# Nanobody mutations against a ChsH2 C-terminal OB-fold domain

The target was a ChsH2 C-terminal OB-fold domain-containing protein from Mycobacteriales.

Target sequence: MSMSSAEPALYQVDSRGVPILYGARDSTGFVSFPYQGAGSLLTGEDGTALRRVRLSGRGRIVARATVHRHPAGDIAVPFTVASIVLEEGPLVRGILAGAGYGAVGDNVRATTVAVPESGNTVCELRFEVVSEEGPR

Starting nanobody, numbered sequentially rather than by an antibody scheme: QVKLEESGGGLVQAGGSLRLSCAASGRSFELLNFGWFRQTPGKERELVAAITALFGRTHYADSVKGRFTISRDNAKSTVYLQMNSLKPEDTAVYYCAAHDQFINEWYWGPGTQVTVSS

Structure prediction before any mutation:
Amino acid sequence: MSMSSAEPALYQVDSRGVPILYGARDSTGFVSFPYQGAGSLLTGEDGTALRRVRLSGRGRIVARATVHRHPAGDIAVPFTVASIVLEEGPLVRGILAGAGYGAVGDNVRATTVAVPESGNTVCELRFEVVSEEGPR
Amino acid sequence: QVKLEESGGGLVQAGGSLRLSCAASGRSFELLNFGWFRQTPGKERELVAAITALFGRTHYADSVKGRFTISRDNAKSTVYLQMNSLKPEDTAVYYCAAHDQFINEWYWGPGTQVTVSS
């Protein structure tokens, strides 16, 4: 059974469950997330000028908040939502892997957690803290 | 609430160099994306170079690749555009722009004239 994205409009997953994020580069050169394929987002140009770009999935936490009550109940509380600036420029919001972890200034990468469903593996997007490379 | 002021424009001979500066005042300079844009009369502003918040990733228009370099100095709250090997077609008003993604707001400087004579 292949792995599937819990939110295919936002991200894809490969056969190993690694998230694949696409952004949109406009004619001004800035990148936004997610890629929608929508037309007329560009000033003074036709709506087909948006270019899809694959994002690295790496970024840095710039804000965070812990959610202690969640009426929908689809995610166990508490969980932490972060605002993350991606390397390519876009600001995104995502749930951190592990409640209470990740501080403003920490580097993160996109990852997934597997959610068991009958006969399927559904991958939910998370961001996990990464350490810098061990430069000498 | 970001204010931008460009400087460094002027008249230069083809093949010459100029360095533009964009001083930013306001909060959270390090979290802003910046760009240099240019405009000639009767045409729309076009991107010249962009640099992202935090990671400093850069993007250039094809027409300036290899000749222009954007950079930022977070300590001085200043963005630069180094322009080398200037051509008459680089003549334009150059604008510094900042983008605050948290509130989806753009801020623009008043512009500085660059004139490249042949």

All structures and outcomes described here are computational predictions, and none was measured experimentally.

## Trial 1

F34L + F55Q underperformed the starting design, the initial baseline, by a wide margin in silico. The variant could not be placed reliably on the target. F34 in CDR1 had only grazed target F30, but F55 in CDR2 had covered target G59, R60, V85, L86 and E87. A flexible, polar glutamine was probably a poor substitute for that broad ring.

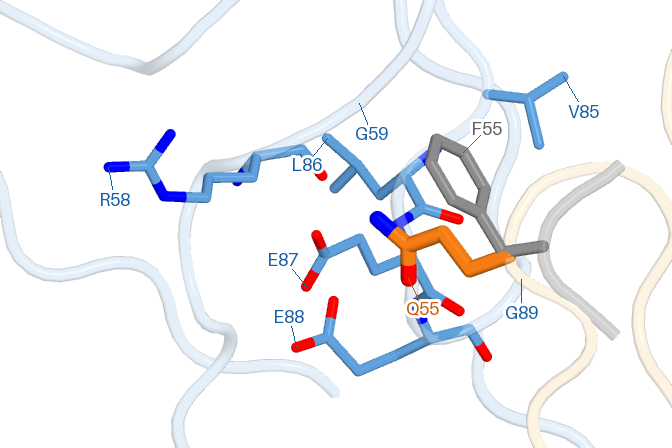
F55Q overlaid on the earlier pose near target G59 and V85 to G89, with the old side chain gray, the new one orange and target residues blue. Throughout, dashed lines are the polar contacts of just the one model drawn; a bond that most other predictions lack is treated as absent in the text.

## Trial 2

In silico, G35T + F102Y underperformed the baseline. G35 in CDR1 had made no consistent contact, whereas threonine touched target F30 and hydrogen-bonded to the backbone of target T28. In CDR3, Y102 kept the phenylalanine's contacts with target V62 and L91. The contacts did not explain the decline, though a hydroxyl beside those nonpolar side chains may have been costly.

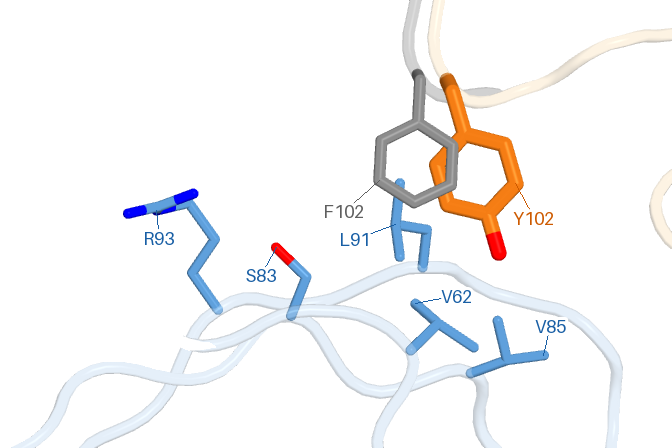
F102Y with target V62, S83, V85, L91 and R93.

## Trial 3

R57W + H59K heavily underperformed in silico, leaving the binding mode uncertain. Both positions lay in CDR2, where R57 had formed a salt bridge with target loop residue E87 and H59 had rested against target G29. Tryptophan cannot pair with a carboxylate in that way, which was a plausible cause, although the lysine could also have contributed.

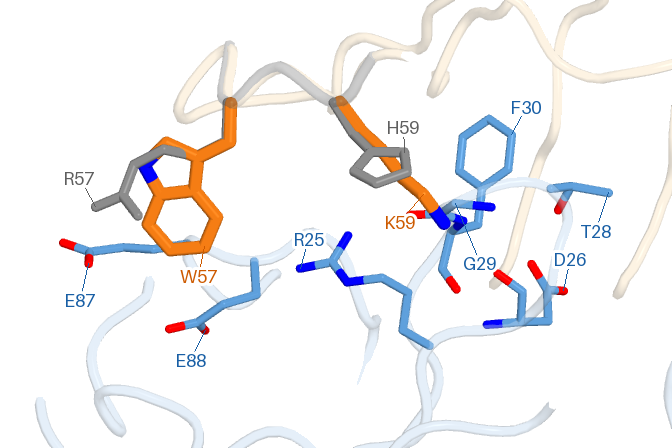
R57W + H59K overlaid on the earlier pose near target R25, T28, G29, E87 and E88.

## Trial 4

The baseline outperformed G35Y + R57K in silico. Y35 reached target F30 and L42, while binder N33 lost its contact with F30, perhaps crowded out by the new ring. K57 kept the positive charge but only brushed target E87, and the salt bridge disappeared. Either loss could have outweighed the added contacts.

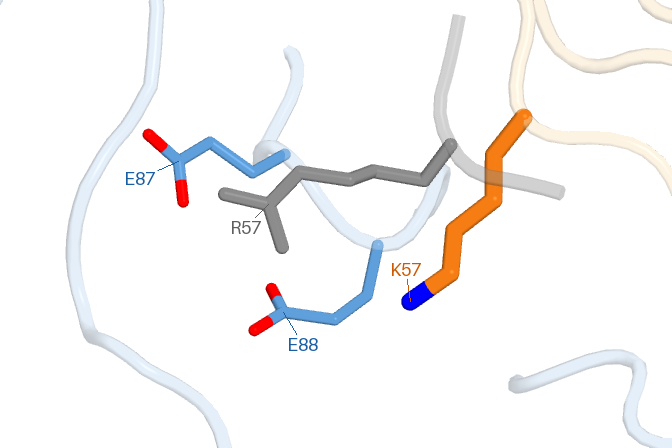
R57K with target E87 and E88.

## Trial 5

With F55I + Q101W, the design underperformed severely in silico. No dependable complex emerged. Q101 in CDR3 had lain against target P90 and L91 and hydrogen-bonded to the backbone at G89 and L91. Tryptophan may have been too bulky so close to that strand, while isoleucine offered less surface than F55 for the patch around target G59.

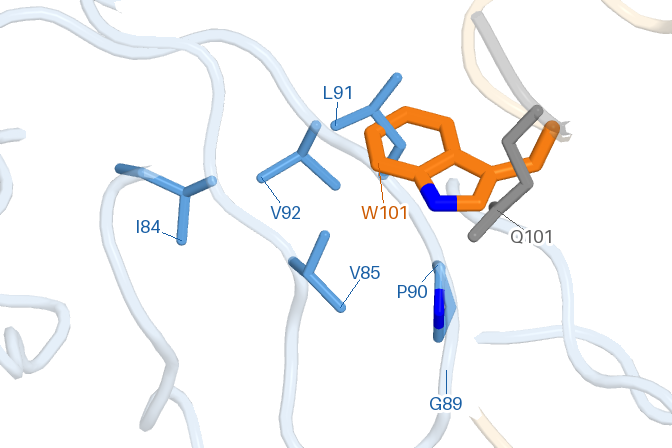
Q101W overlaid on the earlier pose near target V85, G89, P90 and L91.

## Trial 6

F34L + Q101V outperformed the baseline in silico and replaced it. L34 remained at the margin of target F30. V101 gave up the glutamine's hydrogen bonds but kept a hydrophobic contact with target L91. Two backbone hydrogen bonds appeared elsewhere, from binder N33 to target G89 and from binder T52 to target E87. T52 also gained target E88, while binder F55 lost V85.

The smaller side chains may have let CDR1 and CDR2 settle against the target backbone. Since F34L was tolerated here, F55Q became the likelier culprit in trial 1.

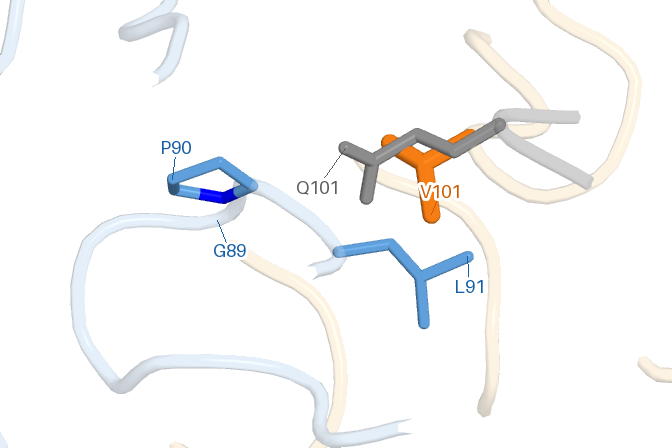
Q101V with target G89, P90 and L91.

## Trial 7

L31T + F102Y underperformed the new baseline by a large margin in silico. In CDR1, L31 had lightly touched target V62, and threonine held no lasting contact. Y102 retained target V62 but this time lost L91. Both mutations added a hydroxyl and thinned the contact with this nonpolar strand surface, which probably favored purely hydrophobic partners.

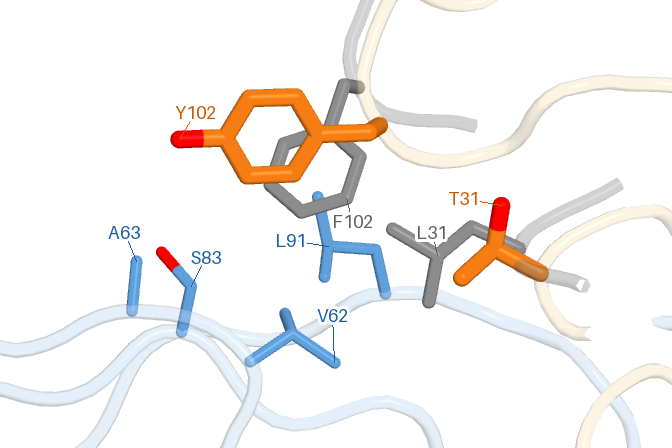
L31T + F102Y with target V62, A63, S83 and L91.

## Trial 8

The baseline far outperformed A53F + W106R in silico. The variant's position on the target was unresolved. A53 in CDR2 had just reached target V85, and there may have been no room for a ring. W106 in CDR3 had lain against target T28 and F30, so arginine would have put a charge beside an aromatic face. The two effects could not be separated.

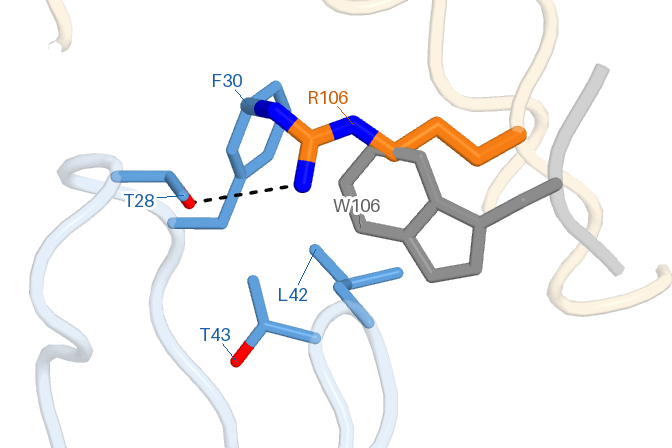
W106R with target T28, F30, L42 and T43.

## Trial 9

N33K + G35E underperformed sharply in silico and gave no credible docking arrangement. N33 had both touched target F30 and hydrogen-bonded to the G89 backbone, while G35 had been at the edge of F30. Two long, charged side chains in this part of CDR1 were probably hard to fit and costly to shield from water.

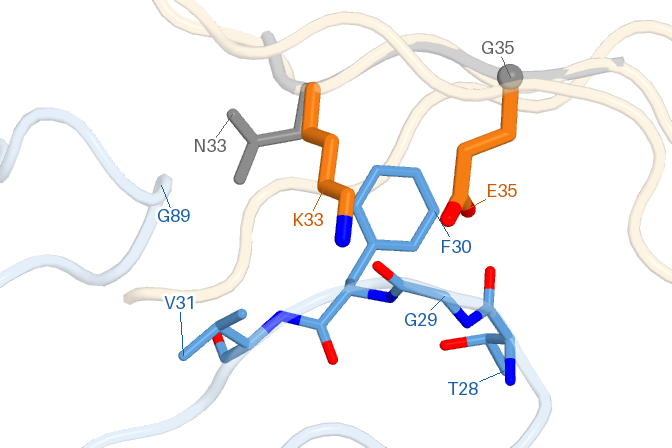
N33K + G35E overlaid on the earlier pose near target T28, G29, F30 and G89.

## Trial 10

In silico, N33E + V101A greatly underperformed the baseline. The predicted placement was again unreliable. Unlike asparagine, charged glutamate cannot donate a side-chain hydrogen bond to the backbone of target G89, and it might have been repelled by target E88. Alanine also offered less hydrophobic surface than V101 had presented to target L91.

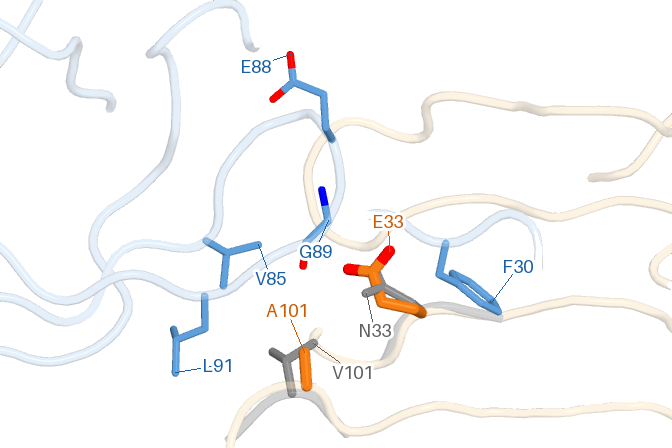
N33E + V101A overlaid on the earlier pose near target F30, V85, E88, G89 and L91.

## Trial 11

G35A + A53V underperformed in silico. A35 made firmer contact with target F30 than glycine had, and V53 skimmed target G89 as well as V85. Binder T52 gained target F30 and binder F55 regained V85, but both backbone hydrogen bonds from trial 6 vanished, along with the contact between T52 and target E88. Even this modest added bulk may have pushed the binder loops off the target backbone.

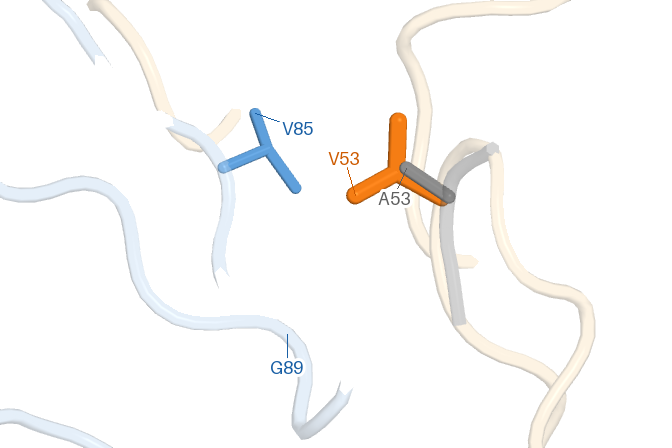
A53V with target V85 and G89.

## Trial 12

L31A + T52E underperformed dramatically in silico, with no well-defined complex. T52 in CDR2 had hydrogen-bonded to the backbone of target E87 and nestled against E88 and G89. Glutamate there would have faced two acidic residues, making repulsion a likely explanation. Shortening L31 affected only a faint contact with target V62.

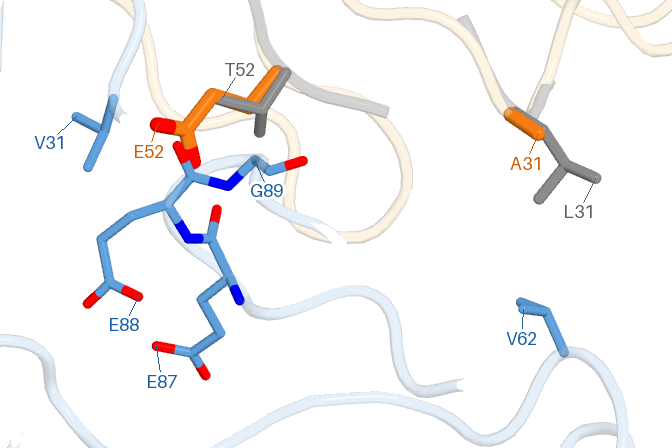
L31A + T52E overlaid on the earlier pose near target V62, E87, E88 and G89.

## Trial 13

G56A + H99K outperformed the baseline in silico and was carried forward. Neither position 56 in CDR2 nor position 99 in CDR3 touched the target consistently, before or after. The only contact change was that binder V101 moved from target L91 to V85, which did not explain the gain. Alanine might have stiffened CDR2, or lysine might have complemented the acidic target loop from a distance.

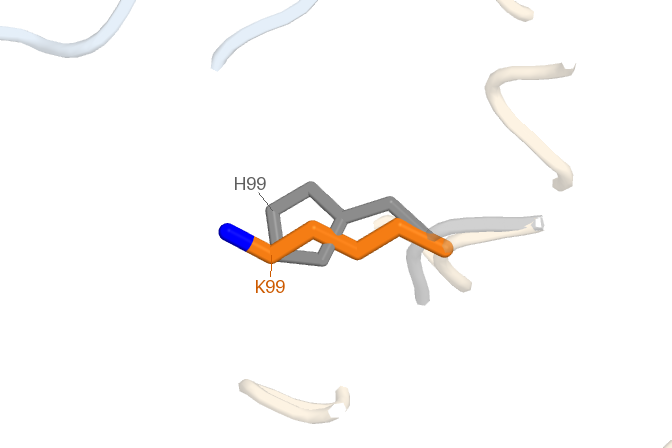
H99K, with no target residue close enough to be drawn.

## Trial 14

N33S + V101Q fell far short of the baseline, underperforming in silico. S33 still touched target F30 but lost the hydrogen bond to the G89 backbone, possibly because serine was too short. Q101 bonded to that backbone instead, giving up the valine's contact with target V85, and binder K99 reached F30. A bond to G89 from position 101 apparently did not make up for the pairing of N33 with a hydrophobic V101.

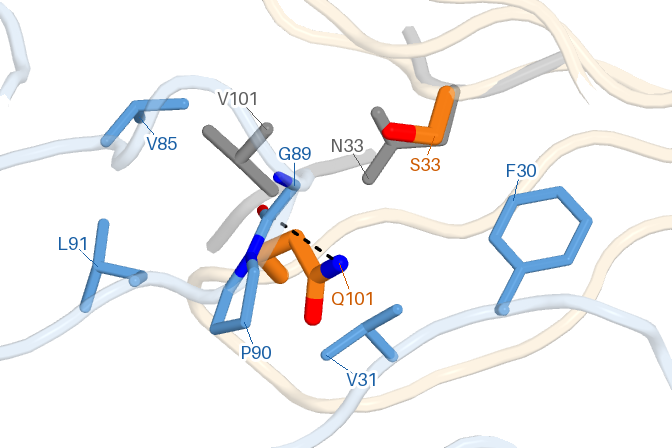
N33S + V101Q with target F30, V85, G89, P90 and L91.

## Trial 15

In silico, F102W + W106I outperformed the baseline and took its place. W102 kept target V62 and L91 and extended to A63 and S83, while the smaller I106 maintained the contacts with target T28 and F30. Binder K99 gained target F30 and V101 recovered L91, whereas binder A50 lost F30 and H59 lost G29. The larger indole plausibly covered the strand surface more fully, although neither mutation was tested alone.

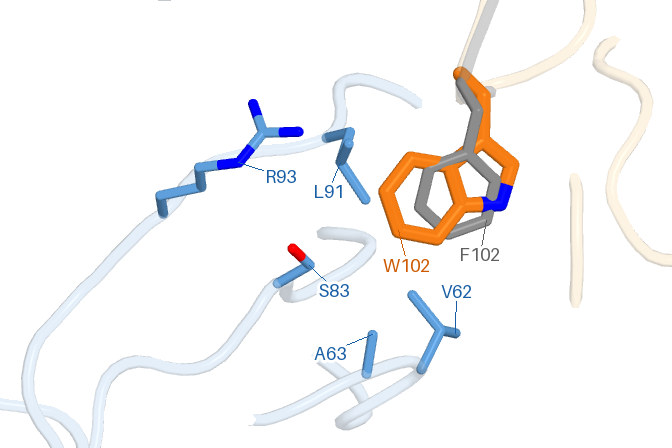
F102W with target V62, A63, S83, L91 and R93.

## Trial 16

F55I + R57K underperformed badly in silico. I55 kept target G59 and E87 but lost R60 and L86, and binder V101 slipped off target L91. Unlike in trial 4, K57 formed salt bridges with both target E87 and E88. The additional charge pairing seemed unable to compensate for the lost coverage by the ring.

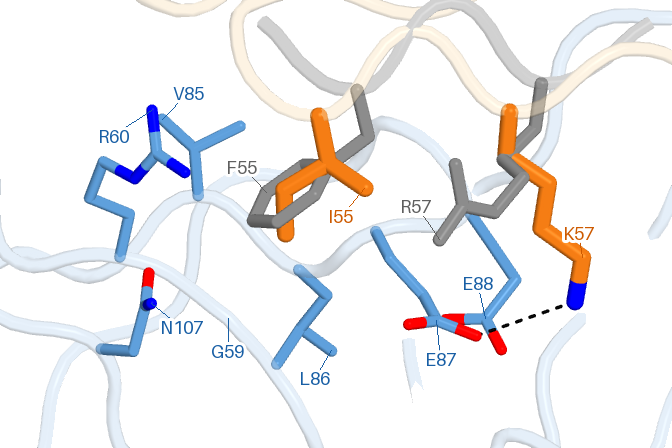
F55I + R57K with target G59, R60, L86, E87 and E88.

## Trial 17

The baseline outperformed L34F + F55I by a wide margin in silico. The restored F34 touched target F30 as lightly as leucine had. I55 again held only target G59 and E87, losing R60 and L86, and binder V101 again lost target L91. The same losses with a different partner mutation pointed to F55I, suggesting that this patch needed a flat ring as well as hydrophobicity.

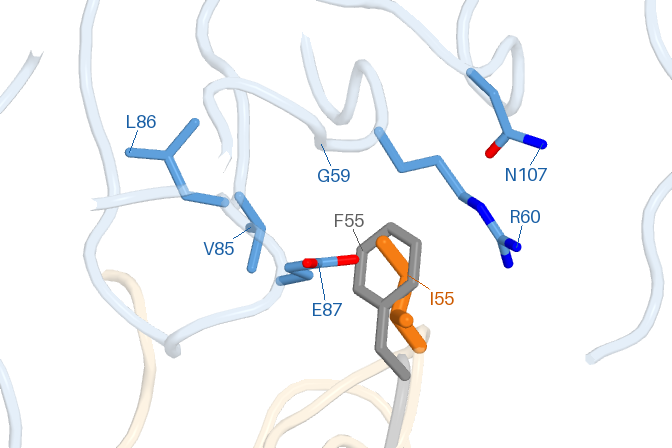
F55I with target G59, R60, V85, L86 and E87.

## The best design

The design from trial 15 was the best overall, carrying F34L + G56A + H99K + Q101V + F102W + W106I. It far outperformed the starting nanobody in silico, and its interface was predicted with confidence.

Final sequence: QVKLEESGGGLVQAGGSLRLSCAASGRSFELLNLGWFRQTPGKERELVAAITALFARTHYADSVKGRFTISRDNAKSTVYLQMNSLKPEDTAVYYCAAKDVWINEIYWGPGTQVTVSS

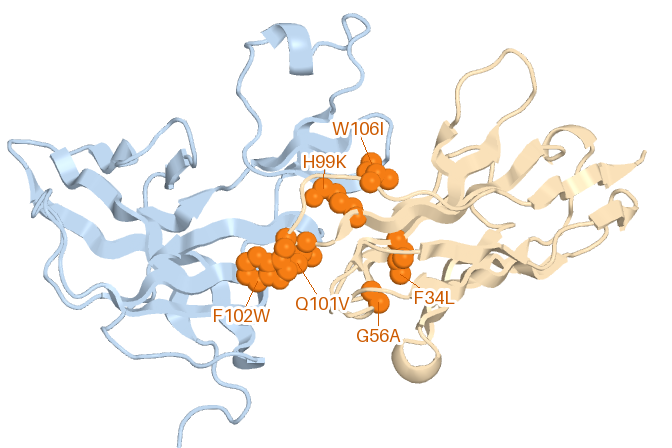
The final complex, with the target pale blue, the binder pale orange and side chains that differ from the start as orange spheres.

## What the target wants from a binder

The predictions favored broad rings on two patches of target strand. Binder F55 covered target G59, R60, L86 and E87, with binder L54 alongside on R60 and V85. Binder W102 spanned target V62, A63, S83 and L91, and the compact, hydrophobic V101 met target V85 and L91.

Around the target's acidic loop, they favored short polar side chains that reached the backbone: binder N33 to target G89 and binder T52 to target E87. Binder R57 supplied a salt bridge to E87. Target T28 and F30 suited mostly nonpolar contact, with binder I106 touching both, framework F37 and L47 meeting T28, and N33 and K99 resting on F30.

The predictions disfavored designs with glutamine or isoleucine at binder position 55, tyrosine at 102, arginine at 106, or replacements for N33 and R57. They also argued against acidic residues facing target E87 and E88, and against enlarging binder G35 or A53, even when that added contacts. Because every mutation was tested in a pair, these preferences for individual positions remain inferences.